Engineer: The target is acyl carrier protein from Opitutae: MTIEQFVSVFAGALDGVKPGELCADTAFKKLPTWDSLAILTVTDAIEVEFSVLLTKTDFAAAETIQDLYEVVKTKKG

The starting binder is a nanobody: QVQLQESGGGLVQAGGSLRLSCAASGGGSISNVYGWFRQAPGKEREFVAASRGDGSLTYYADSVRGRFTISRDNAKNTVYLEMNSLKPEDTAVYYCAAVARTRGYGGPPTYRRFWGQGTQVTVSS

Predicted starting complex, target first:
Amino acid sequence: MTIEQFVSVFAGALDGVKPGELCADTAFKKLPTWDSLAILTVTDAIEVEFSVLLTKTDFAAAETIQDLYEVVKTKKG
Amino acid sequence: QVQLQESGGGLVQAGGSLRLSCAASGGGSISNVYGWFRQAPGKEREFVAASRGDGSLTYYADSVRGRFTISRDNAKNTVYLEMNSLKPEDTAVYYCAAVARTRGYGGPPTYRRFWGQGTQVTVSS
């Protein structure tokens, strides 16, 4: 998967986010839509699209969408 | 279109228990993600609990951890919030939230949040 595909899936999980509004270096925790429901929704989207289950620790350690992308790549092997 | 209806609110004494229900209707594609929020007078809506799937991925606000339990009955398309050891500070309008997943042709799924109209919980001292 590419970083562009990953960003697209991430953005689609957030209600009210327009296509192309996010990028790899977006600090997702600073988004006004970011809450615990958003964490679960992004978790669901990433599992459906990439077969990777992110944990609370994974989100806590990441600051940008790029950081999460690297975690998902590592977990896919 | 997904419609959510909360029920089970009311007046209860401190230390008491209530079970809130949230029935979903009108939609065909509800994801496994659901939650509860609450809003006290003069305050912003705050997160209470949320869960995904069979409940293995569940988050609670620190203020309710150990006292509240979120669950879902898939056969009834209903989400629950069991509230025990209630305190006056739990007084609020409680809102159910559900997330619908829609897969577009050739693209990743998109997700939308739906909210109920709320149910009042009042905890007297």

Where does it sit?

Analyst: Mainly along the target's helical stretch from Ser36 to Glu49, which offers hydrophobic Leu37 and Leu40 and acidic Asp44, Glu47 and Glu49. The site also includes helical Ser8, Gly12, Ala13 and Lys56, and loop residues Asp15 and Asp35. Numbering is sequential along each chain, not an antibody scheme. All structures and binding effects here are computed, not measured.

Engineer: In the binder, CDR2 Arg52 forms salt bridges with target Asp44 and Glu47, and CDR3 Arg101 with Asp44. Is binding impaired by Arg52→Asn/Arg101→His?

Analyst: Yes, it is predicted to be impaired. Asn52 only grazes target Leu40 and His101 has no lasting contact. Binder Asn32 gains a hydrogen bond to Asp44, probably too little to replace the charge pairing.

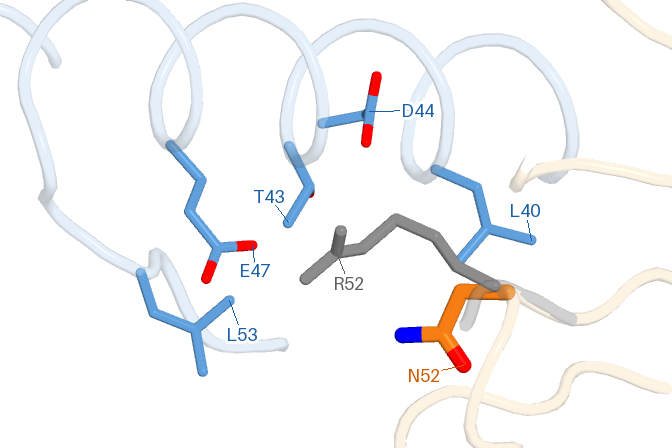
Arg52→Asn near target Leu40, Asp44 and Glu47, with the old side chain gray, the new orange and target residues blue. Here and below, any dashes link polar atoms that lie close in one sampled model; the text follows the consensus of the predictions, so the two can differ.

Engineer: CDR1 Gly35 brushes target Leu37. CDR3 Tyr111 lies against target Ala13, Thr41, Asp44 and Ala45, hydrogen-bonding to Asp44 and, backbone to backbone, Gly12. Which direction does binding move with Gly35→Ala/Tyr111→Arg?

Analyst: Predicted binding stays about flat. Ala35 meets Leu37, and Arg111 keeps tyrosine's neighbors while forming a salt bridge with Asp44. That may offset losses elsewhere, including binder Arg103's bridge to target Glu49.

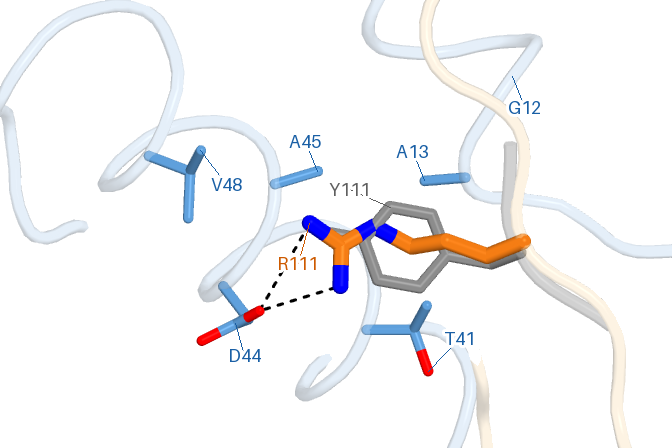
Tyr111→Arg among target Ala13, Thr41, Asp44 and Ala45.

Engineer: CDR3 Arg113 pairs with target Asp35, rests on Leu37 and has a backbone hydrogen bond to Asp15. Is Tyr111→Leu/Arg113→Asn tolerated without loss of affinity?

Analyst: No, a large loss is predicted. The backbone bonds survive, but Leu111 gives up target Asp44 and Ala45, and Asn113 gives up Asp35 and Leu37. Both side chains seem too short for those partners.

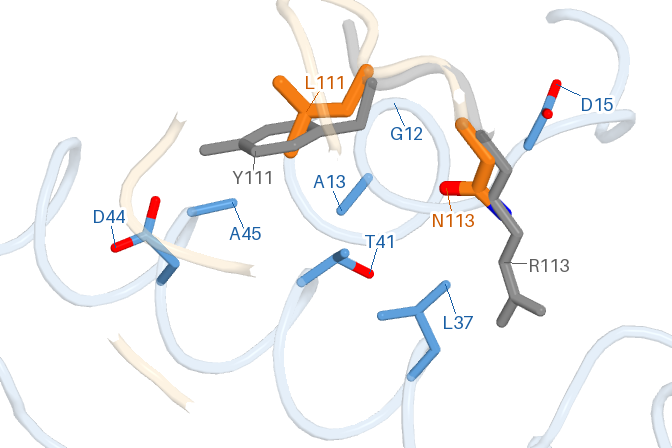
Tyr111→Leu/Arg113→Asn with target Asp15, Leu37 and Asp44.

Engineer: CDR2 Ser51 skims target Leu40. Is Ser51→Leu/Tyr111→Arg worth it?

Analyst: Not for binding; little change is expected. Leu51 still hardly reaches Leu40. Arg111 again pairs with target Asp44, apparently standing in for tyrosine.

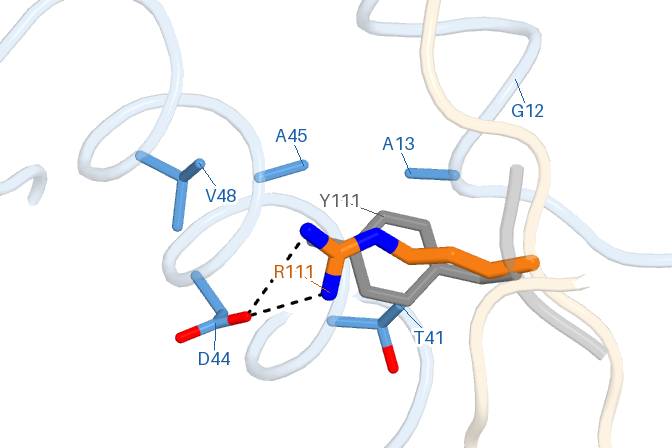
Tyr111→Arg beside target Gly12, Thr41 and Asp44.

Engineer: CDR2 Tyr59 lies against target Ser36, Ile39, Leu40 and Lys56. Is binding impaired by Arg52→His/Tyr59→Phe?

Analyst: No, it's predicted to be preserved. Phe59 keeps those contacts, suggesting the hydroxyl is dispensable. His52 touches target Leu40 and hydrogen-bonds to Asp44, which may compensate for arginine's salt bridges.

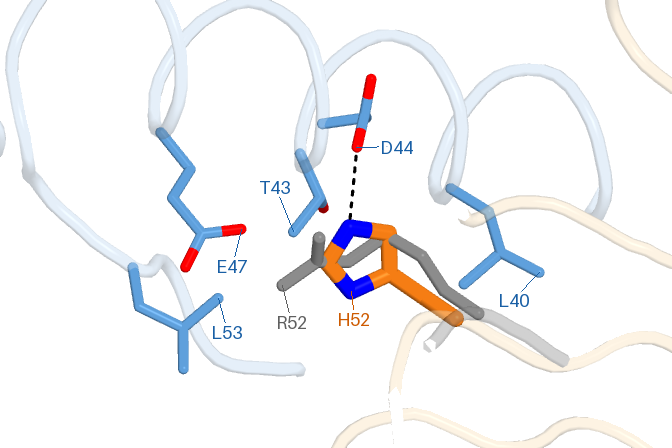
Arg52→His near target Leu40, Asp44 and Glu47.

Engineer: CDR3 Val99, like Arg113, rests on target Leu37. Which way does binding move with Val99→Ala/Arg113→Val?

Analyst: Essentially nowhere, in the prediction. Ala99 just brushes target Thr41. Val113 loses the Asp35 bridge but holds Leu37 and Asp15, and binder Val33 picks up Thr41. That packing may be enough here.

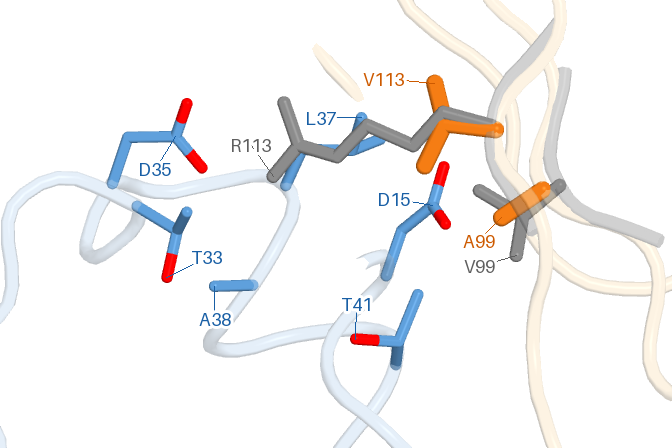
Val99→Ala/Arg113→Val with target Asp15, Asp35, Leu37 and Thr41.

Engineer: CDR3 Arg103 pairs with target Glu49. Is Val99→Phe/Arg103→Gln tolerated?

Analyst: No, predicted affinity falls sharply. Phe99 touches target Leu37 and Thr41, while Gln103 finds no stable partner. The missing charge or the ring's bulk could be responsible, but the contacts don't explain so large a drop.

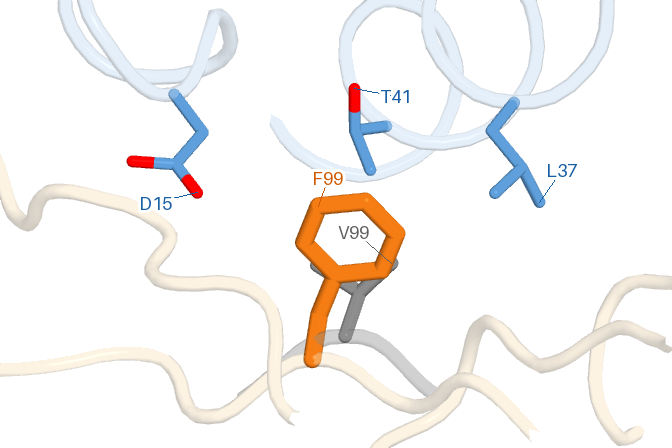
Val99→Phe beside target Asp15, Leu37 and Thr41.

Engineer: Binder Arg101 and Tyr111 both engage target Asp44. Is Arg101→Lys/Tyr111→Val worth making?

Analyst: Probably not; binding is predicted to fall. Lys101 makes no lasting contact despite its charge, and Val111 keeps only target Gly12, Ala13 and Thr41. Letting go of Asp44 is a likely cost.

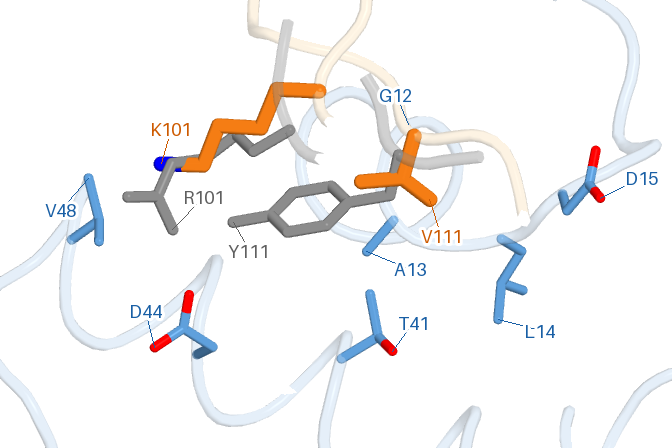
Arg101→Lys/Tyr111→Val near target Ala13, Thr41 and Asp44.

Engineer: CDR1 Tyr34 grazes target Leu37. Does Tyr34→His/Arg52→Lys impair binding?

Analyst: No, modelled binding holds. His34 stays peripheral, and Lys52 keeps the bridges to target Asp44 and Glu47 while touching Leu40 and Thr43. Lysine seems able to do arginine's job here. The starting sequence remains the best design so far.

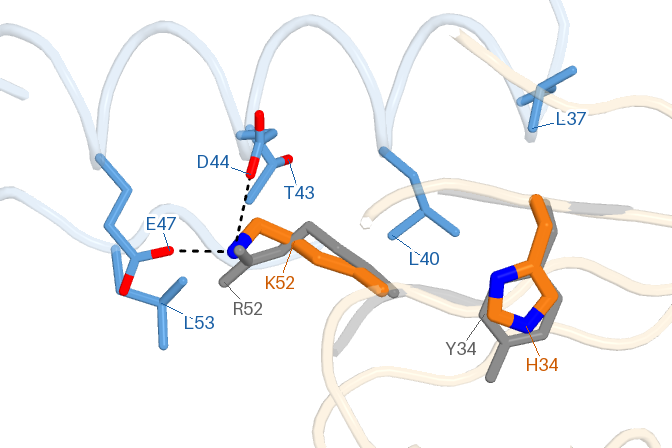
Tyr34→His/Arg52→Lys with target Leu37, Asp44 and Glu47.

Engineer: In CDR3, Pro108 sits against target Ser8 and Val9, and Pro109 against Glu49. Which direction does binding move with Pro108→Arg/Pro109→Leu?

Analyst: Upward, by prediction. Arg108 hydrogen-bonds to Ser8, and Leu109 covers target Val48 as well as Glu49. Binder Val33 and Val99 also reach target Thr41. Added hydrophobic contact and a loop freed from proline's constraints may both help. This becomes the best design so far, and both changes carry forward.

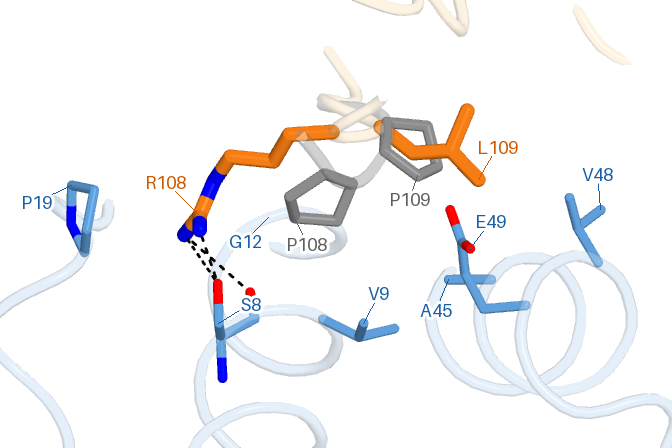
Pro108→Arg/Pro109→Leu near target Ser8, Val9, Val48 and Glu49.

Engineer: Binder Tyr59 still lies on target Ile39 and Leu40, and Arg113 still pairs with Asp35. Is Tyr59→Leu/Arg113→Leu tolerated?

Analyst: No, much predicted affinity is lost. Both leucines keep the old packing partners, but the Asp35 bridge and binder Arg108's bond to Ser8 go, and binder Asp54 comes close to like-charged target Glu47. These polar costs may add up.

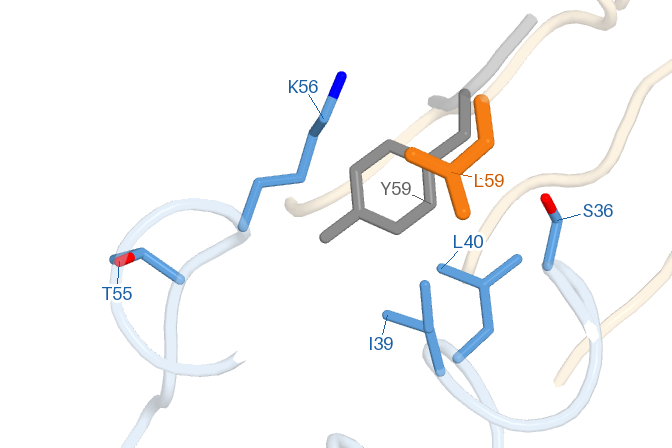
Tyr59→Leu among target Ser36, Ile39, Leu40 and Lys56.

Engineer: Binder Tyr111 now hydrogen-bonds to the backbone of target Ala45 as well as to Asp44. Is Tyr111→Asp/Arg113→Asn worth it?

Analyst: No; a steep fall is predicted. Asp111 retains only target Gly12 and Ala13, and Asn113 only Asp15. Beyond the lost contacts, added negative charge probably suits this acidic surface poorly.

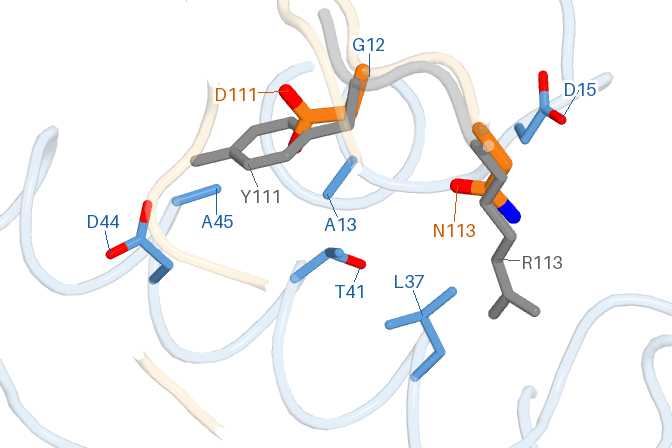
Tyr111→Asp/Arg113→Asn with target Ala13, Asp15 and Asp44.

Engineer: Binder Val99 now touches target Leu37 and Thr41. Is binding impaired by Val99→Asn/Tyr111→Arg?

Analyst: Yes, severely, in the prediction. Asn99 hydrogen-bonds to Thr41 but leaves Leu37. Arg111 bridges to target Asp44 but leaves Ala13, and the binder's Arg103 and Leu109 lose their hold around target Glu49. Arg111 appeared in neutral steps earlier, so suspicion falls on polar Asn99 or a poor fit with the altered loop.

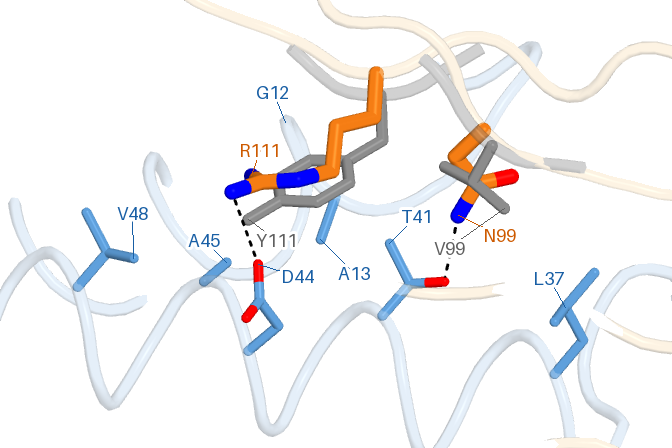
Val99→Asn/Tyr111→Arg near target Leu37, Thr41 and Asp44.

Engineer: Binder Ser51 only skims target Leu40, as CDR3 Gly107 does Glu49. Where does binding go with Ser51→Asn/Gly107→Ala?

Analyst: Downward, as modelled. Asn51 remains marginal, Ala107 has no stable contact, and binder Arg108 loses target Ser8. The loop may need glycine's flexibility, though the contacts say little.

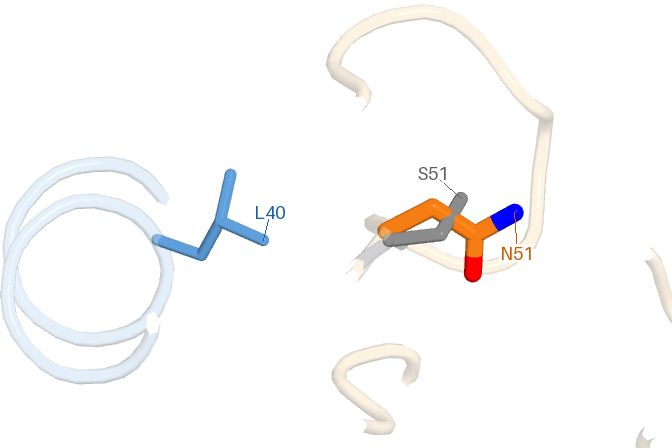
Ser51→Asn beside target Leu40.

Engineer: The side chains of binder Tyr111 and Arg113 make polar links to target Asp44 and Asp35 respectively. Is Tyr111→Phe/Arg113→Leu tolerated?

Analyst: No, computed affinity drops heavily. Phe111 keeps the ring's packing and Leu113 touches target Leu37, but their hydrogen bonds, backbone ones included, and the salt bridge vanish. Packing alone appears insufficient for this pair.

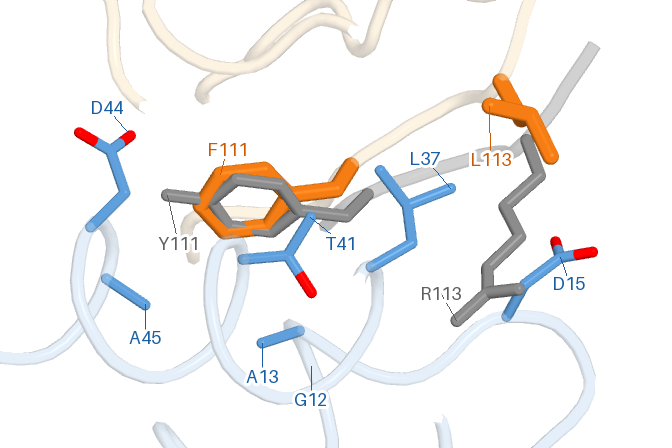
Tyr111→Phe/Arg113→Leu with target Gly12, Asp15, Leu37 and Asp44.

Engineer: Binder Arg103 bridges to target Glu49, which Gly107 brushes. Is Arg103→Tyr/Gly107→Leu worthwhile?

Analyst: Probably not; weaker binding is expected. Neither new residue holds the target, and binder Val33 and Val99 slip off target Thr41. Lost charge and a stiffer loop are both plausible causes.

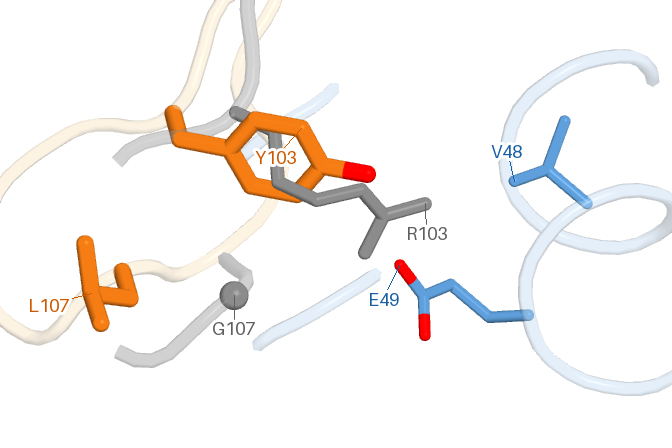
Arg103→Tyr/Gly107→Leu near target Val48 and Glu49.

Engineer: CDR1 Val33 lies against target Leu37, Leu40 and Thr41, while CDR2 Asp54 has no regular partner. Is binding impaired by Val33→Ile/Asp54→Ile?

Analyst: Not at all; it's predicted to be enhanced. Ile33 contacts target Leu40, Thr41 and Asp44, and binder Thr58 regains a backbone hydrogen bond to target Lys56. Ile54 has no lasting contact. Ile33 may fill the space better, and removing Asp54 may ease repulsion from the acidic helix. Both changes join the best design so far.

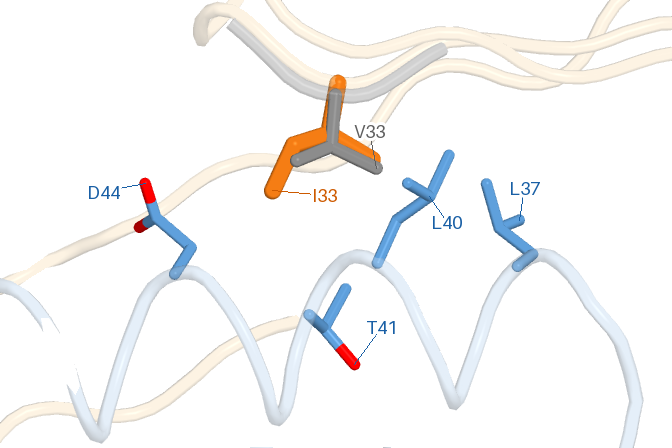
Val33→Ile among target Leu37, Leu40, Thr41 and Asp44.

Engineer: CDR2 Leu57 rests on target Leu40 and Thr43. Which direction does binding move with Leu57→Ala/Arg103→Tyr?

Analyst: The prediction is downward. Ala57 scarcely reaches Leu40, Tyr103 makes no stable contact, and binder Leu109 loses target Glu49. Reduced packing and the missing salt bridge may both contribute.

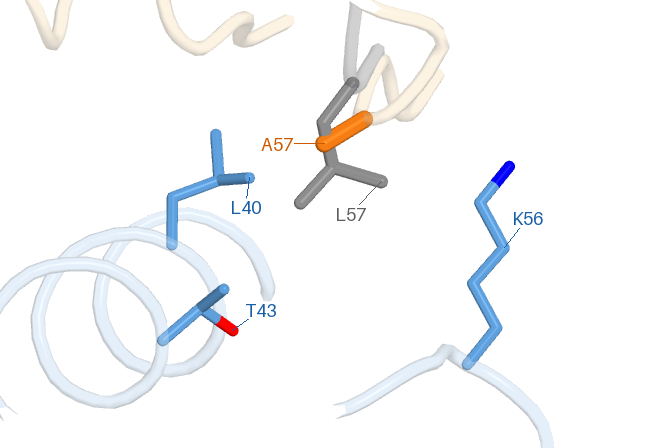
Leu57→Ala beside target Leu40, Thr43 and Lys56.

Engineer: Binder Arg103 pairs with target Glu49, and Arg113 with Asp35. Is Arg103→Tyr/Arg113→Val tolerated without loss of affinity?

Analyst: No, the predicted loss is large. Tyr103 merely grazes target Val48, and Val113 keeps Asp15 and Leu37 without Asp35. Val113 was part of a neutral step when Arg103 was present, so removing both charges may be too much.

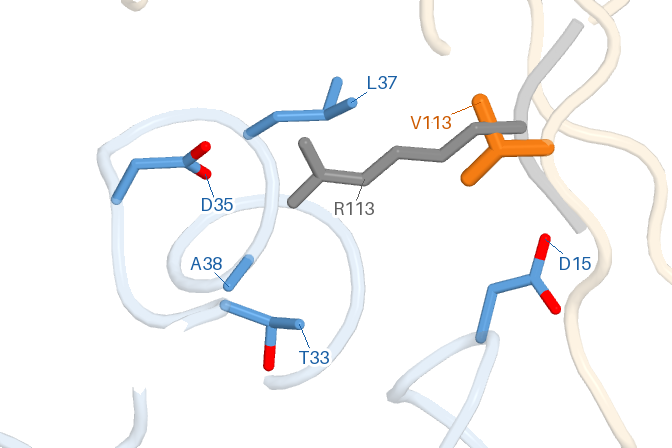
Arg113→Val near target Asp15, Asp35 and Leu37.

Engineer: Which design is best overall?

Analyst: The one carrying Val33→Ile/Asp54→Ile/Pro108→Arg/Pro109→Leu, predicted to bind far better than the start, with a confidently modelled interface: QVQLQESGGGLVQAGGSLRLSCAASGGGSISNIYGWFRQAPGKEREFVAASRGIGSLTYYADSVRGRFTISRDNAKNTVYLEMNSLKPEDTAVYYCAAVARTRGYGGRLTYRRFWGQGTQVTVSS

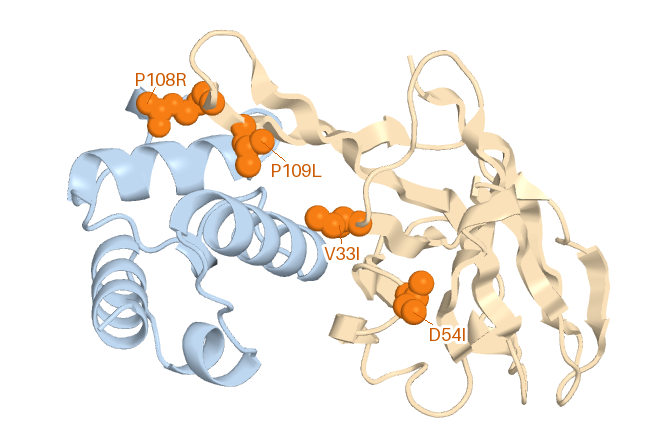
The final complex, with the target pale blue, the binder pale orange and side chains that differ from the start as orange spheres.

Engineer: What does this target want from a binder?

Analyst: The predictions favor hydrophobic cover over target Leu37 and Leu40, surrounded by positive charges facing the acids. Changes came in pairs, so preferences at single positions are inferences.

On the binder, Ile33, Leu57, Val99 and an aromatic ring at 59 supply the cover, helped by framework Phe37 and Phe47. Leu109 extends it to target Val48, while Arg108 reaches target Ser8. Binder position 111 favors a long side chain that both packs and bonds to target Asp44: tyrosine, or arginine in the starting loop. Position 52 also needs to engage Asp44, through arginine, lysine or histidine. Arginines at 101, 103 and 113 pair with target Asp44, Glu49 and Asp35 respectively.

The predictions argue against short or purely nonpolar residues at binder position 111, bulky or polar ones at 99, replacing Gly107, adding negative charge near the acidic helix, and giving up several polar anchors at once.